Target, thiopurine S-methyltransferase from Methylococcus capsulatus: MDPDFWHERWRQKQTGFHQTQVNPLLETFWPRCVGPARPRVFVPLCGKSLDMVWLRNRGHSVLGNELSPIAVDEFFRENGLSAVTTPLGNGFVRAESGDISLLCGNYFDLTPDLIGKVGAIYDRAALVAMPPEMQGRYAEQVFRLLPETPPMLLITLEYDAEEMSGPPFPVPEEAVVRLFGPAYRIELLSARDALEGNPQLRAKGLSRLTEKAYWLRAQASA

Starting minibinder: DAEEILNELIRWIQLFRLFLSEFGPDAKGKKDLEVYLKTKQQYLDFLKSMYEDFVEEFKKELQ

A model of the two together, with the target as the first chain:
């Protein structure tokens, strides 16, 4: 067995099912989005993303939301964190270790009281998990939960829908503007080829995959 | 490993059940049946692909 065969297979599987490193766009652009402040950061549909550990290590408290109790358990176990769980009696369970809290339950059942004060949002793998028909409801829930419009770093994917069906679903720039433009000023920070980092999508016939990062800031009222 | 794929498959099943309940005919109050059926087919194709990946990886673990 060629040793390089195993390294290539391992890399392909890691990008498809389990993130083995922090998203480079988060590392590069997060400081610009939040500046010197270290607010509590909301991470919707967080899965077991290592990005939450990175955010915590930069001095943030982190609030994640995730539907799967398995993903919540795997997150704490794989990062060597001991979580205290508290049933909240409203369909949510809170799992908490130090400055990281995960609310396990349905994103659309979250309320402002449940998530509390949040000063920044990191959206990766959340909006793109929504079929286009649901993306409006996703954005409406963001506005309902966080009417103070804290800054957001939003990571999206774009690809030719004729080559592949979602998930992940494509979110073109005009959709970002439509969904968030009512309350947010939107700045494109980066667009990069992401096909190399998503080999399972290349294997399914995708010829191009663009990952984009946007900085969303509260839009001044007229 | 095969367990990681299985756990991810379970998570996507839970997510798809949630999305279908939020999107389905009763939830919207009006319905484009064609769009709803297309979305269900997309979910089915994705889950089938993940299941095939799980089976392939599980077979390798048995060798």
């Amino acid at each position: 067995m060629d040793p390089d065969f195993w390294h290539e297979r391992w890399r392909q599987k890691q990008t498809g099912f389990h993130q083995t490193q922090v998203n480079p766009l988060l590392e590069t652009f997060w400081p610009r989005c939040v500046g010197p402040a270290r607010p509590r950061v909301f991470v919707p549909l967080c899965g077991k993303s290592l990005d939450m550990v990175w955010l915590r290590n930069r001095g943030h408290s982190v609030l994640g939301n995730e539907l799967s109790p398995i993903a919540v358990d795997e997150f704490f176990r794989e990062n060597g964190l001991s979580a205290v769980t508290t049933p909240l009696g409203n369909g949510f369970v809170r799992a908490e270790s130090g400055d990281i809290s995960l609310l396990c339950g349905n994103y659309f059942d979250l309320t402002p009281d449940l998530i509390g004060k949040v000063g920044a949002i990191y959206d990766r793998a959340a909006l793109v998990a929504m079929p286009p028909e649901m993306q409006g409801r996703y954005a409406e829930q963001v506005f309902r939960l966080l009417p103070e419009t804290p800054p957001m770093l939003l990571i999206t994917l774009e690809y030719d829908a004729e080559e592949m069906s979602g998930p992940p679903f494509p979110v073109p720039e005009e959709a970002v503007v439509r969904l968030f433009g009512p309350a947010y000023r939107i700045e494109l920070l980066s667009a990069r080829d992401a096909l190399e980092g998503n080999p399972q999508l290349r294997a399914k016939g995708l010829s191009r995959l663009t990952e984009k990062a946007y900085w969303l800031r509260a839009q001044a009222s007229a | 490993d095969a367990e990681e794929i299985l756990n991810e498959l379970i998570r996507w099943i839970q997510l798809f059940r949630l999305f279908l309940s939020e999107f389905g005919p009763d939830a919207k109050g009006k319905k484009d049946l064609e769009v709803y059926l297309k979305t269900k087919q997309q979910y089915l194709d994705f889950l089938k692909s993940m299941y095939e990946d799980f089976v392939e990886e599980f077979k390798k673990e048995l060798q």

All structures and binding outcomes here were computed, and none was measured.

## Variant 1

R11D/W12F/F23R gave a far poorer predicted binder, with no reliable placement on the target. Binder Arg11 had formed a salt bridge with target Glu66, while Trp12 had rested on target Ala129 and Pro167, and Phe23 on target Glu133. An aspartate facing Glu66 was plausibly repelled, though its effect was not isolated.

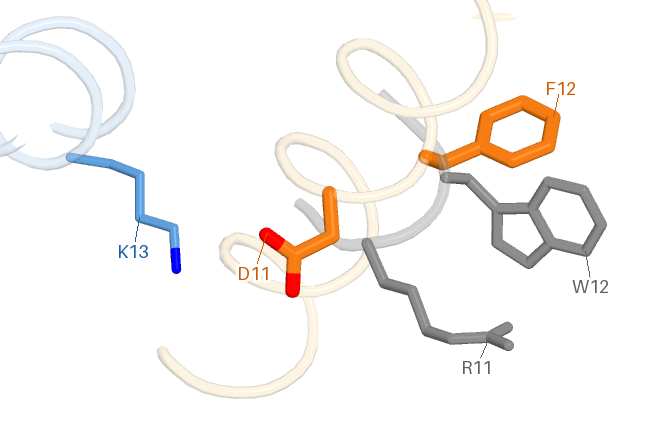
R11D and W12F near target Lys13, with the old binder overlaid on the new pose (old side chains gray, new orange, target blue). Only one of the repeated predictions is pictured each time, with dashes for its possible hydrogen bonds; the description keeps to bonds found in a majority of the models.

## Variant 2

With F16Y/F19Y/Q42S/D53I, the modelled interaction got weaker and the pose became uncertain. Binder Phe16 had touched target Pro167, and Phe19 had covered target Ala129, Met130 and Pro131. Hydroxyls may have been costly to bury on these nonpolar surfaces. The binder also gave up Gln42, which had met target Ser165, while Asp53 had lacked a steady partner.

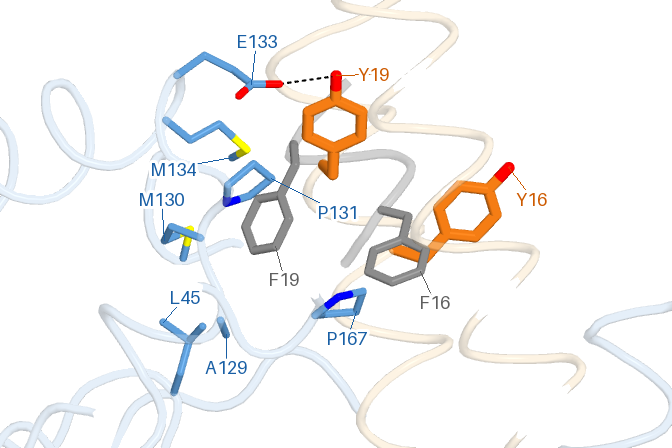
F19Y and F16Y with target Ala129, Met130, Pro131 and Pro167.

## Variant 3

E3R/Q14F/S21K made a far better predicted binder and became the parent sequence. Binder Gln14 had contacted target Leu67, whereas the phenyl ring also covered Ser68 and Pro69. At previously unengaged binder positions, Arg3 and Lys21 formed salt bridges with target Glu74 and Asp109, respectively. Both broader packing and complementary charge could have contributed.

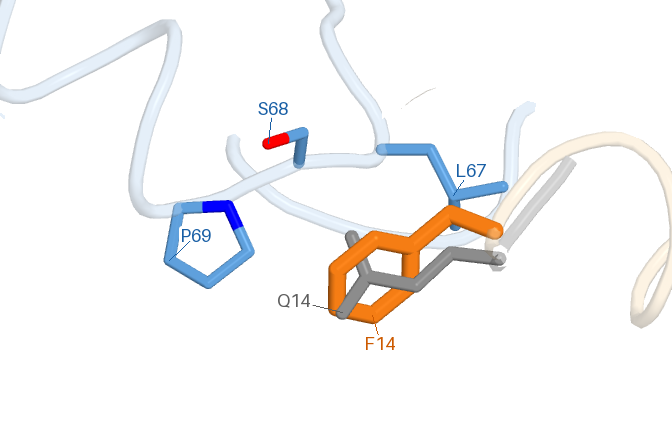
Q14F with target Leu67, Ser68 and Pro69.

## Variant 4

D1S/R3K/F14L left predicted binding about the same and was not kept. Binder Lys3 lacked arginine's bridge to target Glu74, and Leu14 fell short of target Pro69. New contacts from binder Ser1 and Glu4 to target Phe17 may have compensated.

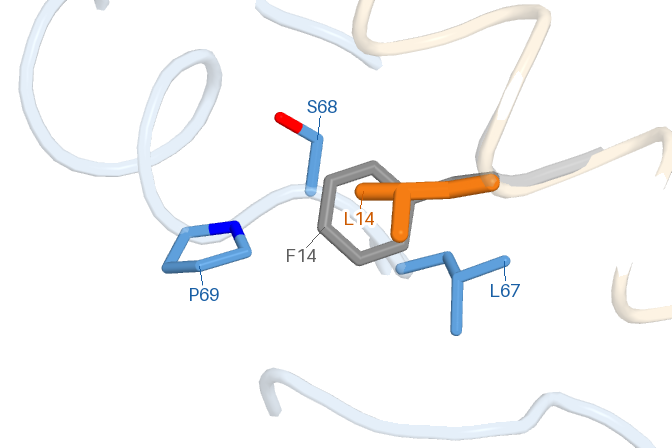
F14L beside target Leu67, Ser68 and Pro69.

## Variant 5

E4Y/F14Y/F46I was a poorer predicted binder than the parent sequence. Binder Tyr14 and Ile46 retained their predecessors' partners, and Tyr4 replaced a likely repulsion from target Glu78 with packing. However, binder Asn7 lost its hydrogen bond to target Glu74, and binder Trp12 left target Ala129. These indirect losses may have outweighed the gains.

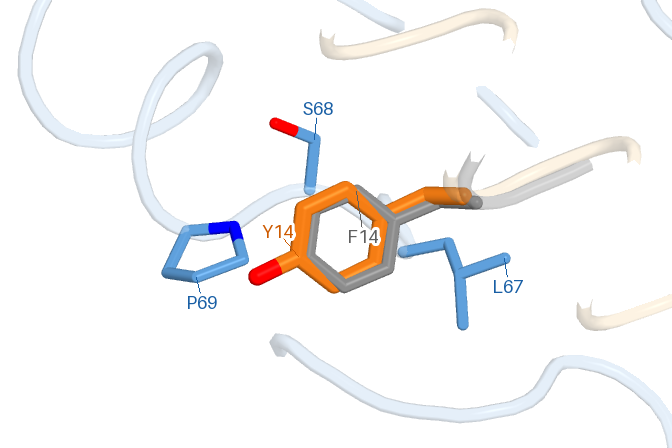
F14Y with target Leu67, Ser68 and Pro69.

## Variant 6

The modelled interaction held about level with E4D/F23M/Y43F/S49D, so the parent sequence stayed. Binder Asp4 paired with target Lys48 but sat near the acidic Glu74 and Glu78. Binder Met23 added target Pro131, Phe43 lost target Pro167, and Asp49 dropped a marginal contact with target Lys204. Gains and losses appeared to cancel.

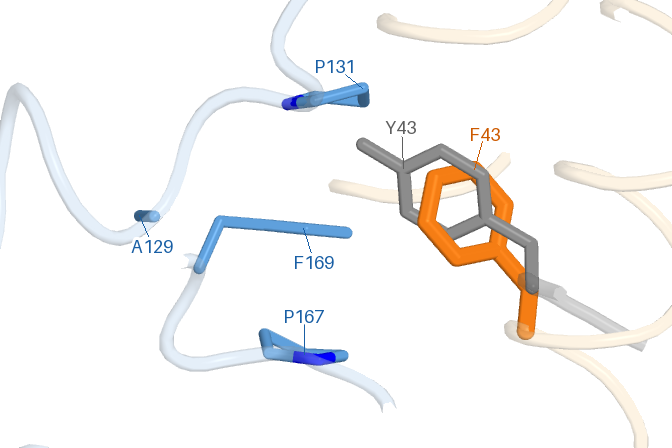
Y43F with target Ala129, Pro131, Pro167 and Phe169.

## Variant 7

F14L/F23M/Y43W made the modelled interaction much weaker. Binder Tyr43 had nestled against target Pro131, Pro167 and Phe169, but the pose moved and Trp43 lay by target Trp6 and Trp10 instead. Since the other substitutions had appeared in neutral variants, the bulky indole was the likeliest cause.

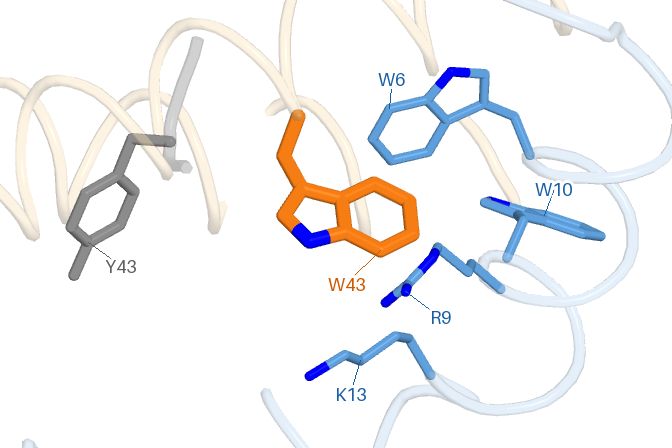
Y43W with target Trp6, Arg9, Trp10 and Lys13, the old binder overlaid on the new pose.

## Variant 8

D1S/F23E/V35T produced a poorer predicted binder. Binder Phe23 had leaned on target Glu133 and Met134, whereas Glu23 found no stable partner, perhaps repelled by Glu133. The binder shifted, its Thr35 only grazed Glu133, and its Ser1 remained free.

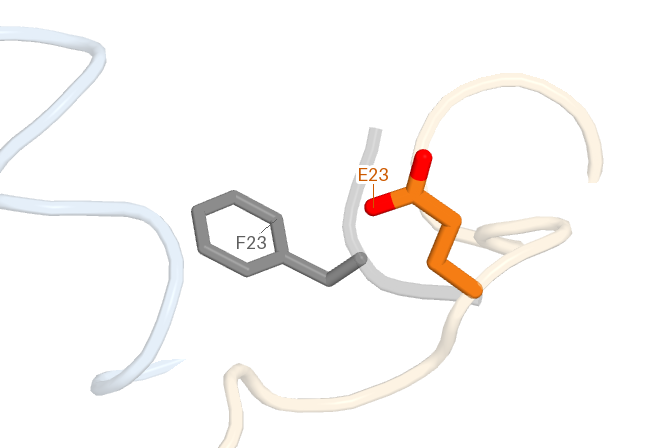
F23E, with the old binder overlaid on the new pose and no target residue near enough to draw.

## Variant 9

Predicted binding fell sharply with R11Y/K31N/Q42N. Binder Tyr11 kept a hydrogen bond to the backbone of target Leu45, but offered target Glu66 a hydrogen bond in place of a salt bridge. Binder position 31 stayed out of contact and Asn42 still met target Ser165, pointing to the lost charge at 11.

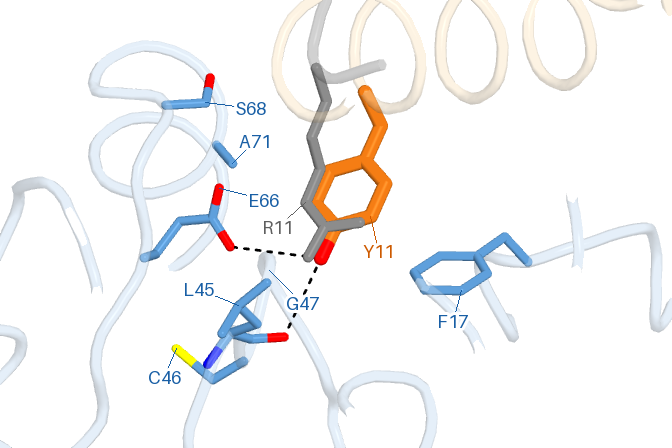
R11Y among target Phe17, Leu45, Gly47 and Glu66.

## Variant 10

E4D/N7V/L15I/Y43F strengthened the modelled interaction and became the parent sequence. Binder Val7 traded asparagine's hydrogen bond to target Glu74 for wider packing across Lys48, Ile70, Ala71 and Glu74, and binder Asp4 bridged to Lys48. On the binder, Phe43 kept tyrosine's partners and position 15 remained peripheral. E4D and Y43F had appeared in a neutral variant, making valine's nonpolar fit a plausible but unproven contributor.

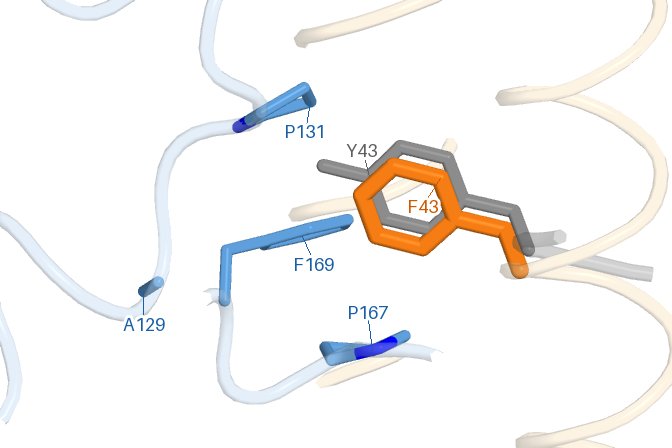
Y43F beside target Ala129, Pro131, Pro167 and Phe169.

## Variant 11

D1S/F23M/D26K was a slightly better predicted binder and was carried forward. Flexible binder Met23 lay against target Glu133 and Met134, where Phe23 had met Met134 and Arg137. Binder Ser1 had no lasting contact, and Lys26 approached the like charge of target Arg137. The contacts did not clearly explain the small gain.

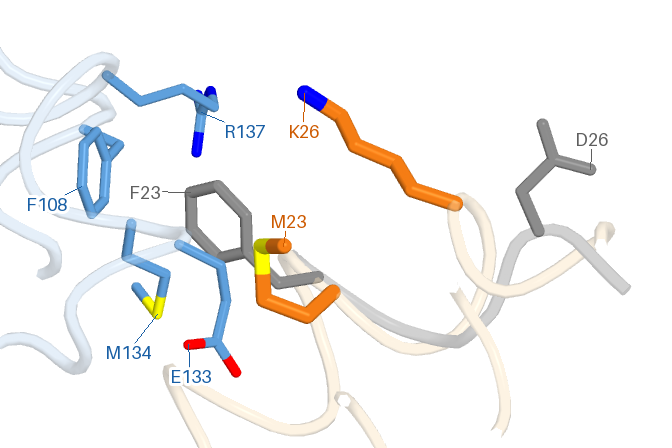
F23M and D26K with target Phe108, Glu133, Met134 and Arg137.

## Variant 12

With L18Q/E22N/T39K, the modelled interaction got far weaker. Binder Leu18 and Glu22 had both touched target Phe108, and Glu22 had formed a salt bridge with target Arg137. Those contacts disappeared. A hydrogen bond from binder Gln18 to target Asn106 and a bridge from binder Lys39 to target Glu133 apparently could not replace them.

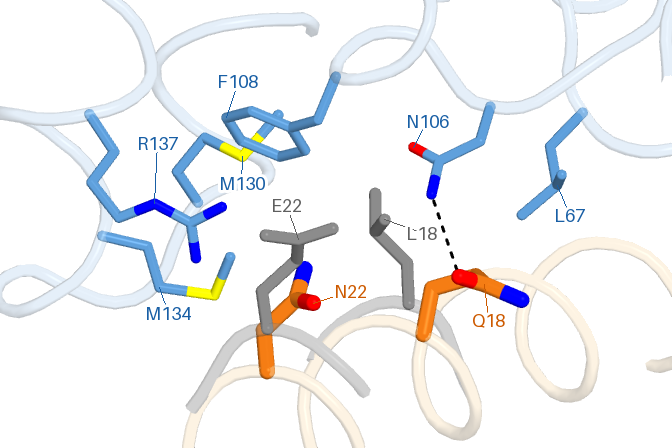
L18Q and E22N with target Leu67, Asn106, Phe108 and Arg137.

## Variant 13

F14L/V35K/E52D made little difference to predicted binding and was set aside. Binder Leu14 again lost target Pro69 while holding Leu67 and Ser68, suggesting that a smaller hydrophobe could serve. Binder Lys35 touched target Glu133 as valine had, and position 52 stayed unengaged.

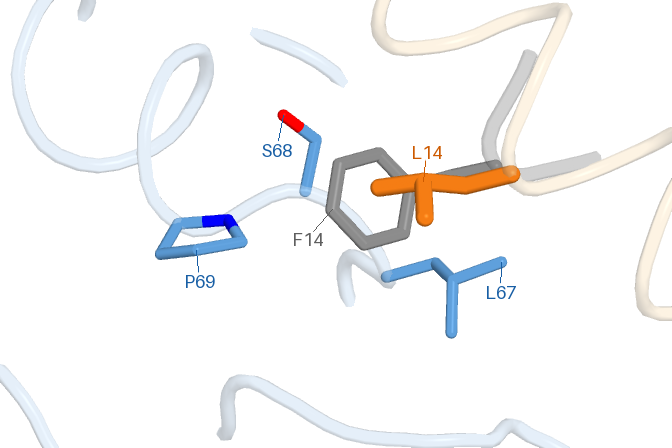
F14L with target Leu67, Ser68 and Pro69.

## Variant 14

I15M/L18N/F19Y/M23L yielded a poorer predicted binder. In a shifted pose, binder Asn18 lost leucine's contact with target Phe108, Leu23 lost target Glu133, and Met15 remained marginal. Binder Tyr19 gained a hydrogen bond to the backbone of target Ala129, seemingly too little to offset the lost nonpolar packing.

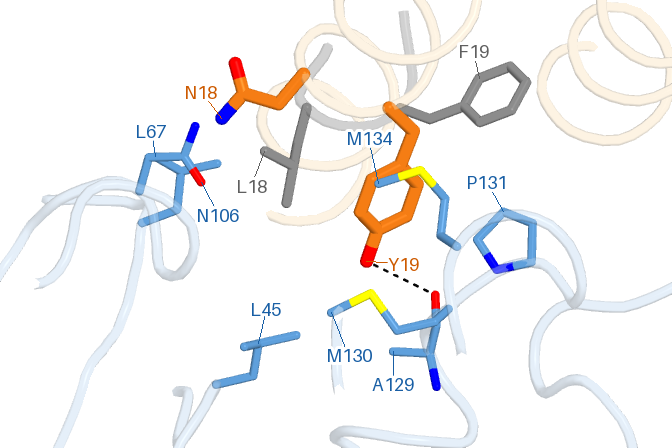
F19Y and L18N with target Leu67, Asn106, Ala129 and Pro131.

## Variant 15

R17L/V35T/S49D/K59E roughly matched the parent sequence in predicted binding and was not adopted. Binder position 49 switched its hydrogen bond from target Lys204 to His7, Thr35 stayed on target Glu133, and positions 17 and 59 remained free. Binder Glu22 exchanged its salt bridge with target Arg137 for a backbone hydrogen bond, so that bridge seemed replaceable.

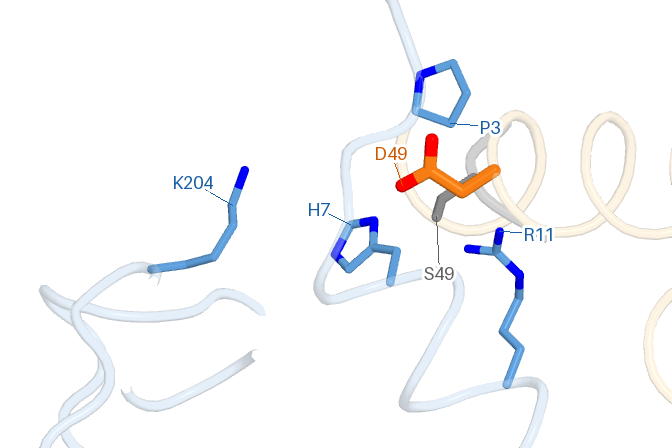
S49D with target Pro3, His7, Arg11 and Lys204.

## Variant 16

W12V/L18W/V35K/E56D greatly weakened the modelled interaction. Binder Trp12 had spanned target Phe17, Ala129 and Pro167, but the small Val12 merely brushed target Trp6. Binder Trp18 made broad contacts around target Phe108, yet the pose moved and binder Val7 left target Ile70 and Glu74. Lost bulk at 12, added bulk at 18, or both could have displaced the helix.

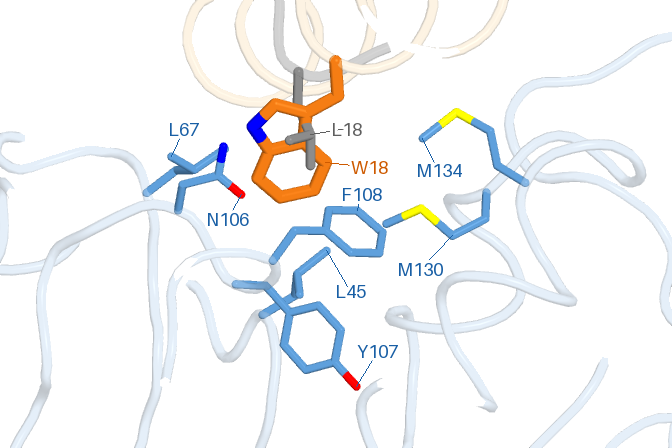
L18W among target Leu45, Leu67, Asn106, Phe108 and Met130.

## Variant 17

R3E/F14L/F43Y was a poorer predicted binder. Binder Glu3 faced target Glu74 with a like charge where arginine had made a salt bridge. Binder Leu14 lost target Pro69, while Tyr43 kept its packing and hydrogen-bonded to the backbone of target Ala129. Both residues had been tolerated before, so the charge reversal was the likeliest cause.

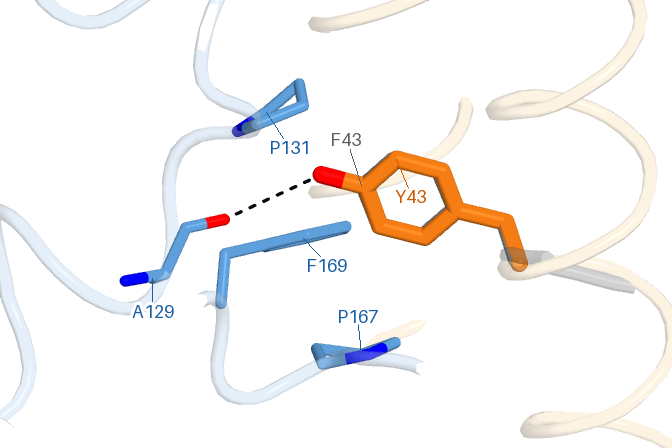
F43Y with target Ala129, Pro131, Pro167 and Phe169.

## What the predictions favored

Variant 11 was the best overall and a far better predicted binder than the start. It carried D1S/E3R/E4D/N7V/Q14F/L15I/S21K/F23M/D26K/Y43F.

Final sequence: SARDILVELIRWIFIFRLFLKEMGPKAKGKKDLEVYLKTKQQFLDFLKSMYEDFVEEFKKELQ

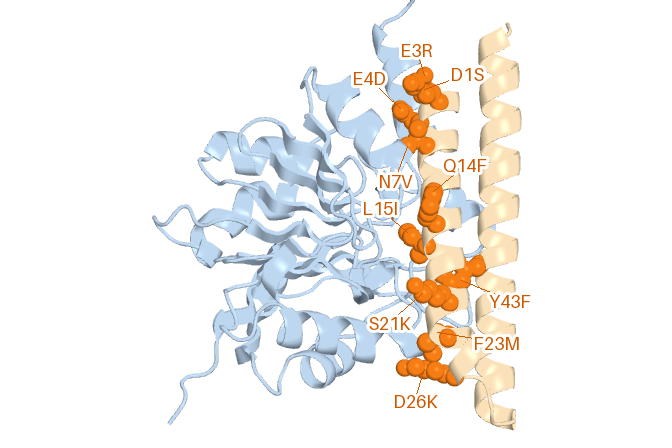
The final complex, with the target pale blue, the binder pale orange and side chains that differ from the start as orange spheres.

The predictions favored a nonpolar face on the binder's first helix: valine at 7 against target Ile70 and Ala71, phenylalanine or leucine at 14 against target Leu67, and leucine at 18 against target Phe108. Binder Trp12, Phe19 and Met23, with Phe43 from the second helix, covered the target surface around Ala129, Pro131, Met134 and Pro167. Complementary charges accompanied this packing, above all binder Arg11 with target Glu66, and also binder Arg3, Asp4 and Glu22 with target Glu74, Lys48 and Arg137, respectively.

They disfavored variants that removed binder Arg11 or Trp12, put acids at 3 or 23, made 18 polar, added a hydroxyl at 19, or placed tryptophan at 18 or 43. Because substitutions always came in groups, each of these preferences remained an inference.